# Mutating an antibody Fv against a STAS/SEC14 domain protein

The target is a STAS/SEC14 domain-containing protein from a Marinilabiliales bacterium, and the binder is an antibody Fv with a heavy chain (HC) and a light chain (LC).

Target: MIEKRKDEFGEYLFVKSNSMVNIEDMIAGIQYLENDNSLPRKLRIIEDARSAEVNFSPIDTSELSEHMHKVALKYDYIKHAVIHSNPRNTAMAMLVQKNKKDQNYFLEVFSTFEGAIHWLKNS

Starting design: VH: QVQLQQPGTELVNPGASLKMSCKTSGYDSTKYSIHWVKQTPGQGLEWIGAIDPKNGVTSYSQKFKGKATLTTDTSSSTAYMQLSSLTSEDSAVYYCARRSLGTLDYWGQGTSVTVSS VL: QIVLTQSPSSLAVSVGEKVTLSCKSSQSLSTSNYGKNLLAWYQQKSGRSPKLLLHWASTRASGVPDRFTGSGSGTDFTLTISSVKAEDLAVYYCQQYYGYPYTFGGGTKLEIK

Predicted structure:
Amino acid sequence: MIEKRKDEFGEYLFVKSNSMVNIEDMIAGIQYLENDNSLPRKLRIIEDARSAEVNFSPIDTSELSEHMHKVALKYDYIKHAVIHSNPRNTAMAMLVQKNKKDQNYFLEVFSTFEGAIHWLKNS
Amino acid sequence: QVQLQQPGTELVNPGASLKMSCKTSGYDSTKYSIHWVKQTPGQGLEWIGAIDPKNGVTSYSQKFKGKATLTTDTSSSTAYMQLSSLTSEDSAVYYCARRSLGTLDYWGQGTSVTVSS
Amino acid sequence: QIVLTQSPSSLAVSVGEKVTLSCKSSQSLSTSNYGKNLLAWYQQKSGRSPKLLLHWASTRASGVPDRFTGSGSGTDFTLTISSVKAEDLAVYYCQQYYGYPYTFGGGTKLEIK
Repeated sequence: MIEKRKDEFGEYLFVKSNSMVNIEDMIAGIQYLENDNSLPRKLRIIEDARSAEVNFSPIDTSELSEHMHKVALKYDYIKHAVIHSNPRNTAMAMLVQKNKKDQNYFLEVFSTFEGAIHWLKNS
Repeated sequence: QVQLQQPGTELVNPGASLKMSCKTSGYDSTKYSIHWVKQTPGQGLEWIGAIDPKNGVTSYSQKFKGKATLTTDTSSSTAYMQLSSLTSEDSAVYYCARRSLGTLDYWGQGTSVTVSS
Repeated sequence: QIVLTQSPSSLAVSVGEKVTLSCKSSQSLSTSNYGKNLLAWYQQKSGRSPKLLLHWASTRASGVPDRFTGSGSGTDFTLTISSVKAEDLAVYYCQQYYGYPYTFGGGTKLEIK
């Protein structure tokens, strides 16, 4: 689920991820960013994945990182905060973070919504 | 035109090891994982494991841990599978296949392995 | 491990007949976020490698004729061949890619009378 929201700093995306999240879900979300021409070029994304289980393996992370690289070319930058509630999901998100090569896609992992919001508001 | 090329047949002695190749062409080999599948008469298709050619990360089915070892040589766009301590139960056709969006969209022609007894 | 059960194990039909092949999964293959069913169908002719027919349970791969259709969701999936041709003689496999390890059904052998 993807929603456009607004705060005192402008428009941002809220993403809610539930249950099993596999690579097809992740790529579909990235394709939304590629295809929507109305989004801010300084893009902020908060993804609440606390109710999700990551269901892809370290072997899938290079494909995901390639899609992230391609979408970043469309924007000045992307700040993407991901909120996870368990160690396995956190470890997988950190593996994706390490495997990406793009300087303009900033992916950070948090355990709380408040931490994620604080990071998105501070550059 | 995406192609995965495998040697056609291998005849090997029991107890030996065999390293078989999967040479890819027609696409950027660093962007897709290579999956390996065993096919035996009556047992059908069994997933062995996969390798990401970009970073060498592997994943194996539990049944094939210790039996199969997956490697790549990015400079030659070639993936390899080594089978160790061969027995007659390893006689099969072994496929490599490219994974794209979860599916195995292109397959090699298969390597028919016969372990002589 | 996700178990896929295919039925029937074999069947023989005449050219022009409609066939329906079943694949049942031991657990749901539906993604919660976009409702995709992570099931593929493959055709394997004798002496050849498998060929991808369908992905997402119902989406035809490039070049696959319209007579091949997929349906079902969750745990119950169907491959339908609306008017069988002689060239459809093959074994048909379903495969889940919902989670590792990937698993295949036991196959359905389609024979042409």

The site spans two helical stretches of the target, roughly I23 to Q31 and P58 to K70, plus nearby loops and strands. Acidic residues such as E24, D25, D60 and E63 sit among hydrophobic ones such as I27 and I59.

Every structure and binding change here comes from computation, with nothing measured. Numbering is sequential along each chain, rather than following an antibody scheme.

## Round 1: HC V57A and L101V

Relative to the starting design, HC V57A with L101V is predicted to bind better. In CDR-H2, alanine keeps valine's packing against target P58 and I59. In CDR-H3, HC V101 only grazes target E24, E63 and H67, where leucine packs on I27 and makes a backbone hydrogen bond to E63.

HC D52 and N55 gain hydrogen bonds, while HC R99 and G102 each lose a polar contact. The smaller side chains may let the loops resettle, but neither can be credited alone. This pair becomes the working design.

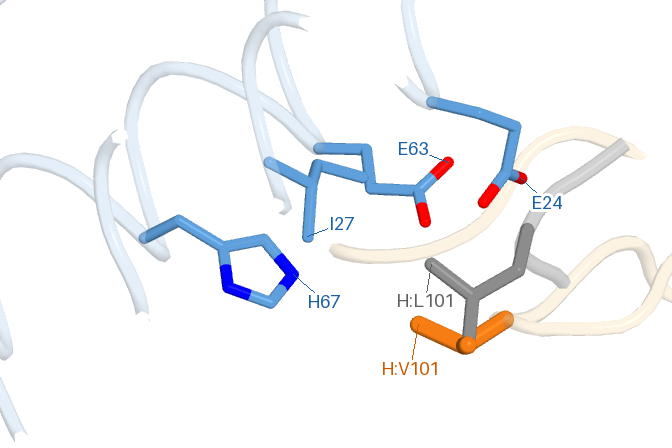
HC L101V with target E24, I27, E63 and H67, showing the old side chain in gray, the new one in orange and the target's residues in blue. Each close-up shows one of several predicted models, with close polar atoms joined by dashes; the text counts only contacts that most of the models share.

## Round 2: HC D52N

If HC D52N is engineered into this binder, the target is predicted to find it a tighter partner. Both residues pack on target I59 and hydrogen-bond to S62, but asparagine also bonds to the backbone of P58 and I59. Its amide can donate hydrogen bonds, and shedding a negative charge plausibly helps on this acidic surface. The mutation stays.

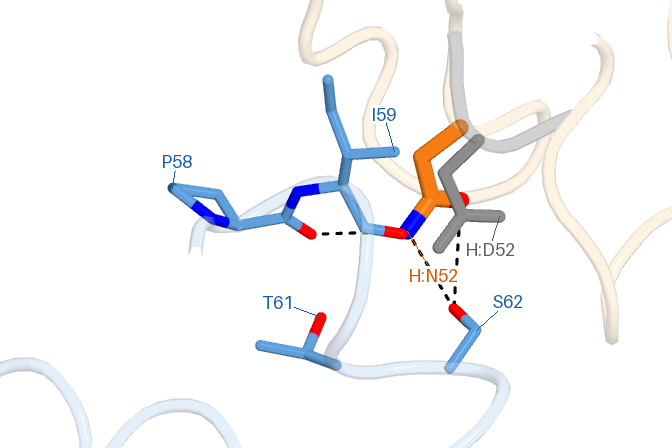
HC D52N with target P58, I59, T61 and S62.

## Round 3: HC S33V

The HC S33V variant is expected to bind less avidly than the working design. In CDR-H1, valine packs on target I59, which serine only brushes. However, HC K31 and Y32 lose contacts with target E63, and HC N52 loses its bond to P58. The branched side chain may displace its neighbors, so serine stays.

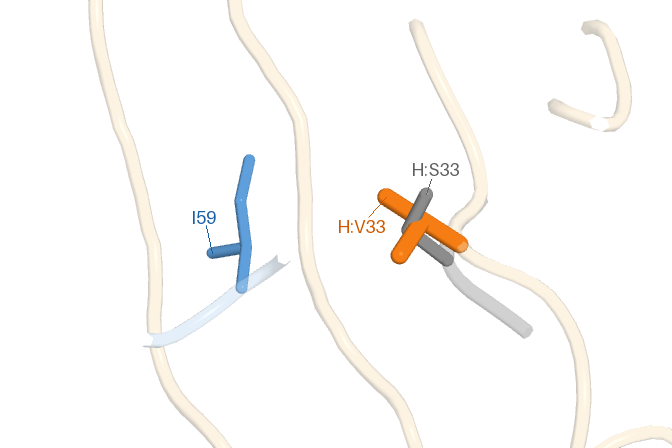
HC S33V with target I59.

## Round 4: HC S100Y, HC T103S and LC S30L

Carrying HC S100Y, HC T103S and LC S30L, the binder is modelled as stronger than the working design. HC S100 hardly reaches target E63, whereas tyrosine packs against H67. The other two positions make no lasting target contact before or after.

HC R99 also recovers a salt bridge to target D60, and HC S33 gains a hydrogen bond to it. The new ring is a plausible contributor, though not tested alone. All three carry forward.

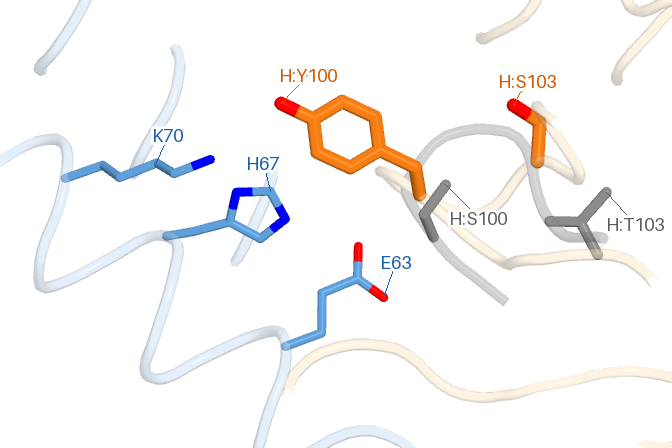
HC S100Y and T103S with target E63, H67 and K70.

## Round 5: HC R99Y

Here HC R99Y sharply lowers predicted binding. This CDR-H3 arginine forms salt bridges with target E24, D60 and E63, linking both helical stretches. With tyrosine, no reliable bound structure emerges. A neutral ring presumably cannot replace a positive charge among three carboxylates, and arginine remains.

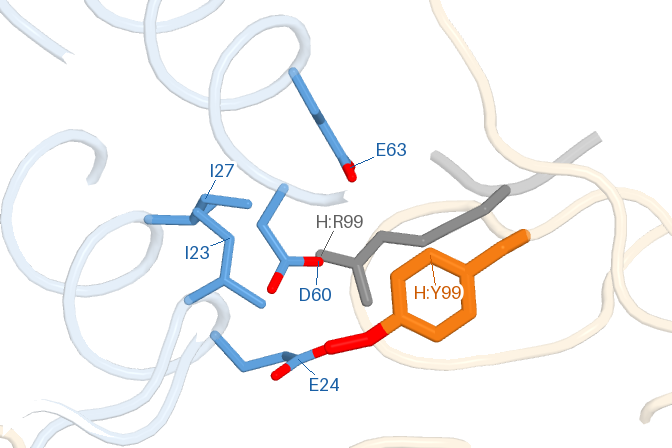
HC R99Y with target I23, E24, I27, D60 and E63.

## Round 6: HC Y100G

Relative to the working design, HC Y100G is predicted to bind worse. Packing on target H67 gives way to a faint contact with E63, and CDR-H1 loses contacts with target D60 and E63. This supports a role for the ring, although glycine may also loosen the loop. Tyrosine is kept.

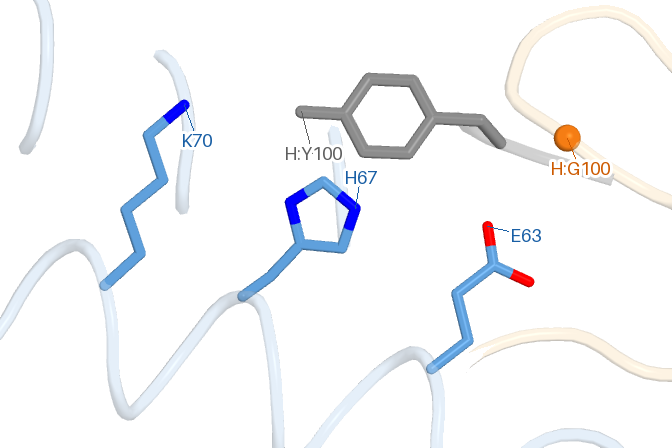
HC Y100G with target E63, H67 and K70.

## Round 7: HC G102K

With HC G102K built in, the target is expected to find the binder a looser partner. Glycine lightly touches target E24 and E63, but lysine finds no stable contact, while HC R99 and S33 lose their hold on D60. A positive charge seems to need the right placement, even near acids. Glycine stays.

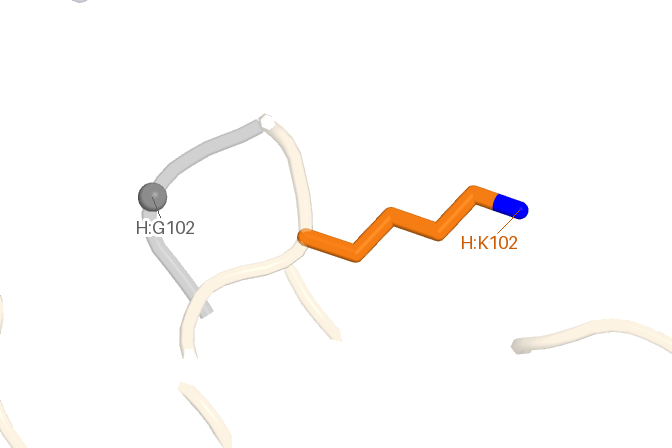
HC G102K, with the old binder overlaid on the new pose and no target residue near enough to draw.

## Round 8: LC L38F

The LC L38F variant is predicted to bind about as well as the working design. In CDR-L1, phenylalanine keeps leucine's packing on target E24 and adds D25, but LC S32 and N33 each lose a hydrogen bond. These changes may cancel, and leucine is retained.

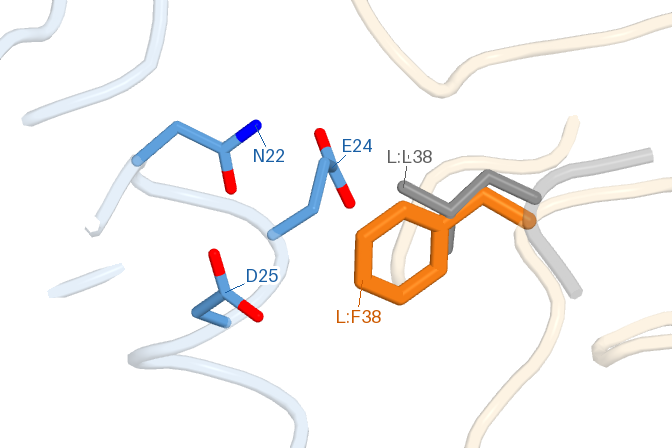
LC L38F with target N22, E24 and D25.

## Round 9: HC N52E

Carrying HC N52E, the binder is expected to be weaker than the working design. Glutamate still packs on target I59 and hydrogen-bonds to S62, but lacks asparagine's bonds to the P58 and I59 backbone. Some LC contacts also disappear. As with aspartate, negative charge appears to suit this spot poorly, so asparagine stays.

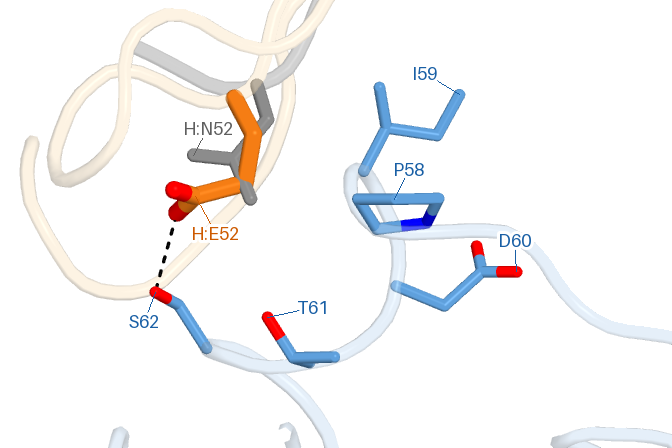
HC N52E with target P58, I59, D60, T61 and S62.

## Round 10: HC N52I and T58I

Here HC N52I with T58I greatly reduces predicted binding, leaving no dependable model of the complex. HC T58 only skims target I59, whereas HC N52 makes several hydrogen bonds that an isoleucine side chain cannot. A bulky, nonpolar residue against the target's backbone may be the problem, but either mutation could contribute. Both are dropped.

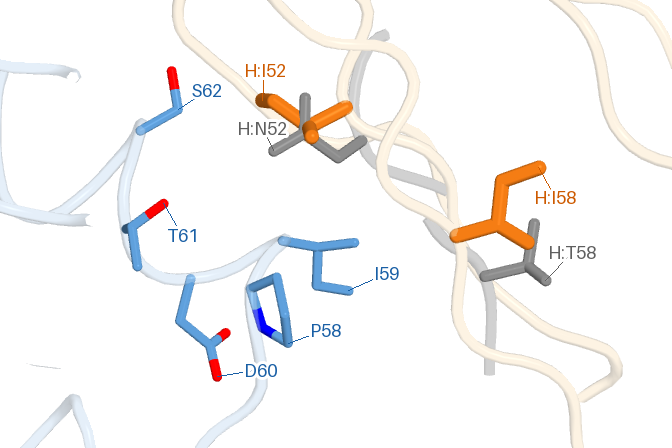
HC N52I and T58I with target P58, I59, D60, T61 and S62.

## Round 11: HC N52S

Relative to the working design, HC N52S is computed to bind about the same. Serine keeps the packing on target I59 but none of asparagine's hydrogen bonds. Those bonds therefore look dispensable, and being compact, polar and uncharged may matter more. The working design keeps asparagine.

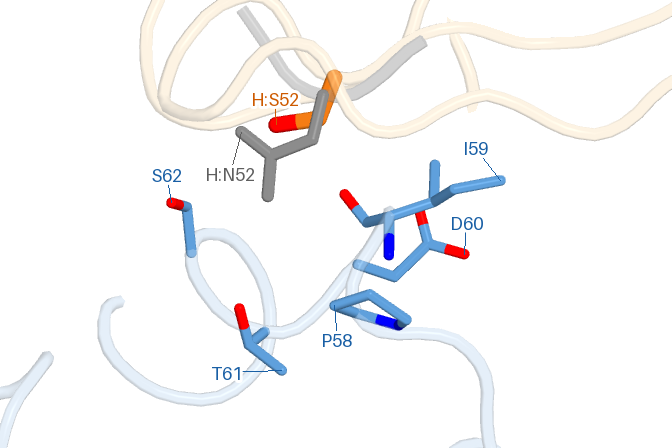
HC N52S with target P58, I59, D60, T61 and S62.

## Round 12: LC Y97N

If LC Y97N is introduced, the target is predicted to find the binder a tighter partner. In CDR-L3, tyrosine's packing on target E24 becomes a hydrogen bond from asparagine, whose amide likely suits the carboxylate better. LC Y34 gains a backbone bond to target D25 and LC W56 packs on I27, though some contacts with D60 and M20 fade. The mutation joins the working design.

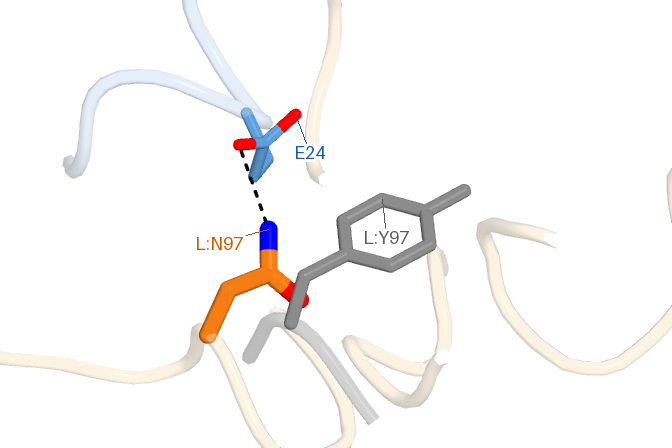
LC Y97N with target E24.

## Round 13: HC V101H

The HC V101H variant is expected to bind less avidly than the working design. By now, valine packs on target I27 and makes a backbone hydrogen bond to E63. Histidine keeps that bond but packs on Q31 instead. Giving up the hydrophobic contact may explain the decline, and valine remains.

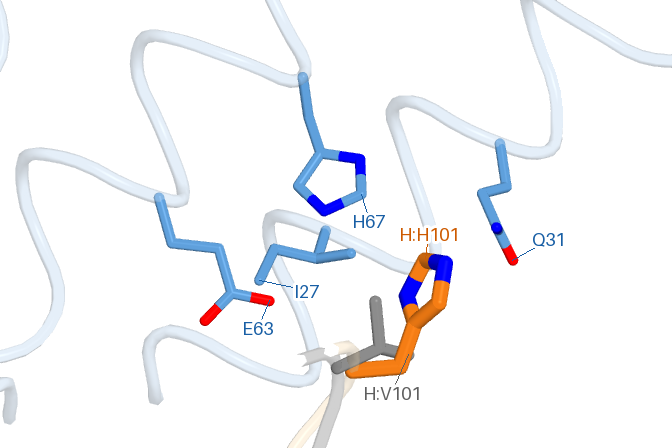
HC V101H with target I27, Q31, E63 and H67.

## Round 14: LC K36Y and Y98S

Carrying LC K36Y and Y98S, the binder is predicted to be weaker than the working design. In CDR-L1, tyrosine packs on target A28 just as lysine does. In CDR-L3, serine trades packing on target M20 for a backbone hydrogen bond to N22.

Despite gains at target D60 and E24, LC T31 and N33 lose hydrogen bonds to D25. Those losses may dominate, but the two mutations cannot be separated. Neither is kept.

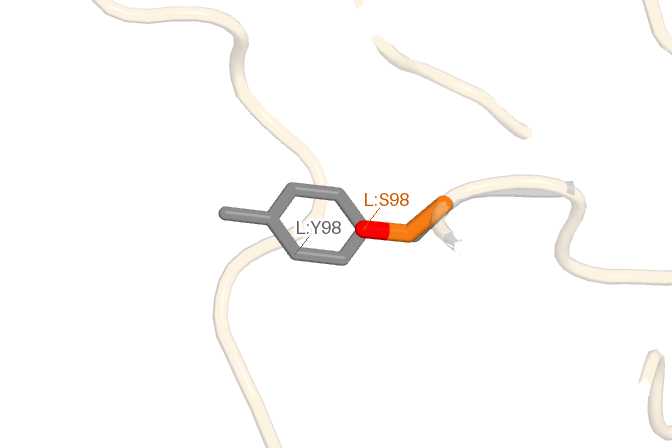
LC Y98S, with the old binder overlaid on the new pose and no target residue close enough to show.

## The final design

The best design comes from round 12 and carries HC D52N, V57A, S100Y, L101V and T103S, plus LC S30L and Y97N. It is predicted to bind far better than the starting design, with a confidently modelled interface.

Final design: VH: QVQLQQPGTELVNPGASLKMSCKTSGYDSTKYSIHWVKQTPGQGLEWIGAINPKNGATSYSQKFKGKATLTTDTSSSTAYMQLSSLTSEDSAVYYCARRYVGSLDYWGQGTSVTVSS VL: QIVLTQSPSSLAVSVGEKVTLSCKSSQSLLTSNYGKNLLAWYQQKSGRSPKLLLHWASTRASGVPDRFTGSGSGTDFTLTISSVKAEDLAVYYCQQNYGYPYTFGGGTKLEIK

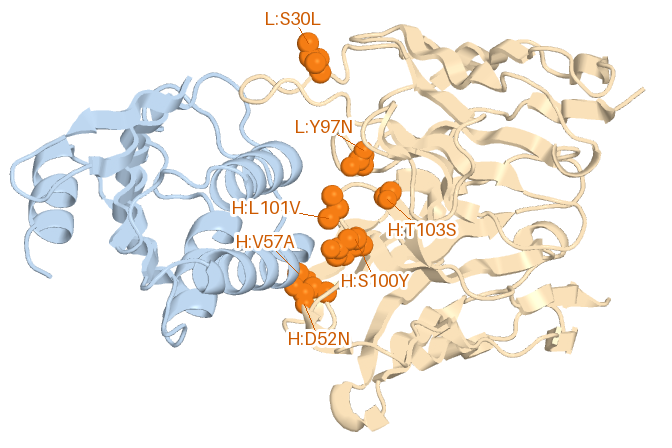
The whole final complex, with the target in pale blue, the binder in pale orange and side chains that differ from the start as orange spheres.

## What this target wants

The predictions favor arginine at HC 99, bridging target E24, D60 and E63. Beside it, they favor tyrosine at HC 100 against target H67, a compact hydrophobic residue at HC 101 against I27, and glycine at HC 102. Near target I59, HC 52 does best with a small, neutral, polar side chain, and HC 33 with serine.

On the light chain, the predictions favor asparagine at LC 97 as a hydrogen-bond donor to target E24, while LC 38 accepts leucine or phenylalanine. The CDR-L1 bonds to target D25 and LC Y98's packing on M20 look worth preserving, on less direct evidence.

The predictions argue against acids at HC 52, losing the arginine at HC 99, and the larger residues tried at HC 33, 101 and 102. The paired changes HC N52I with T58I and LC K36Y with Y98S are also disfavored.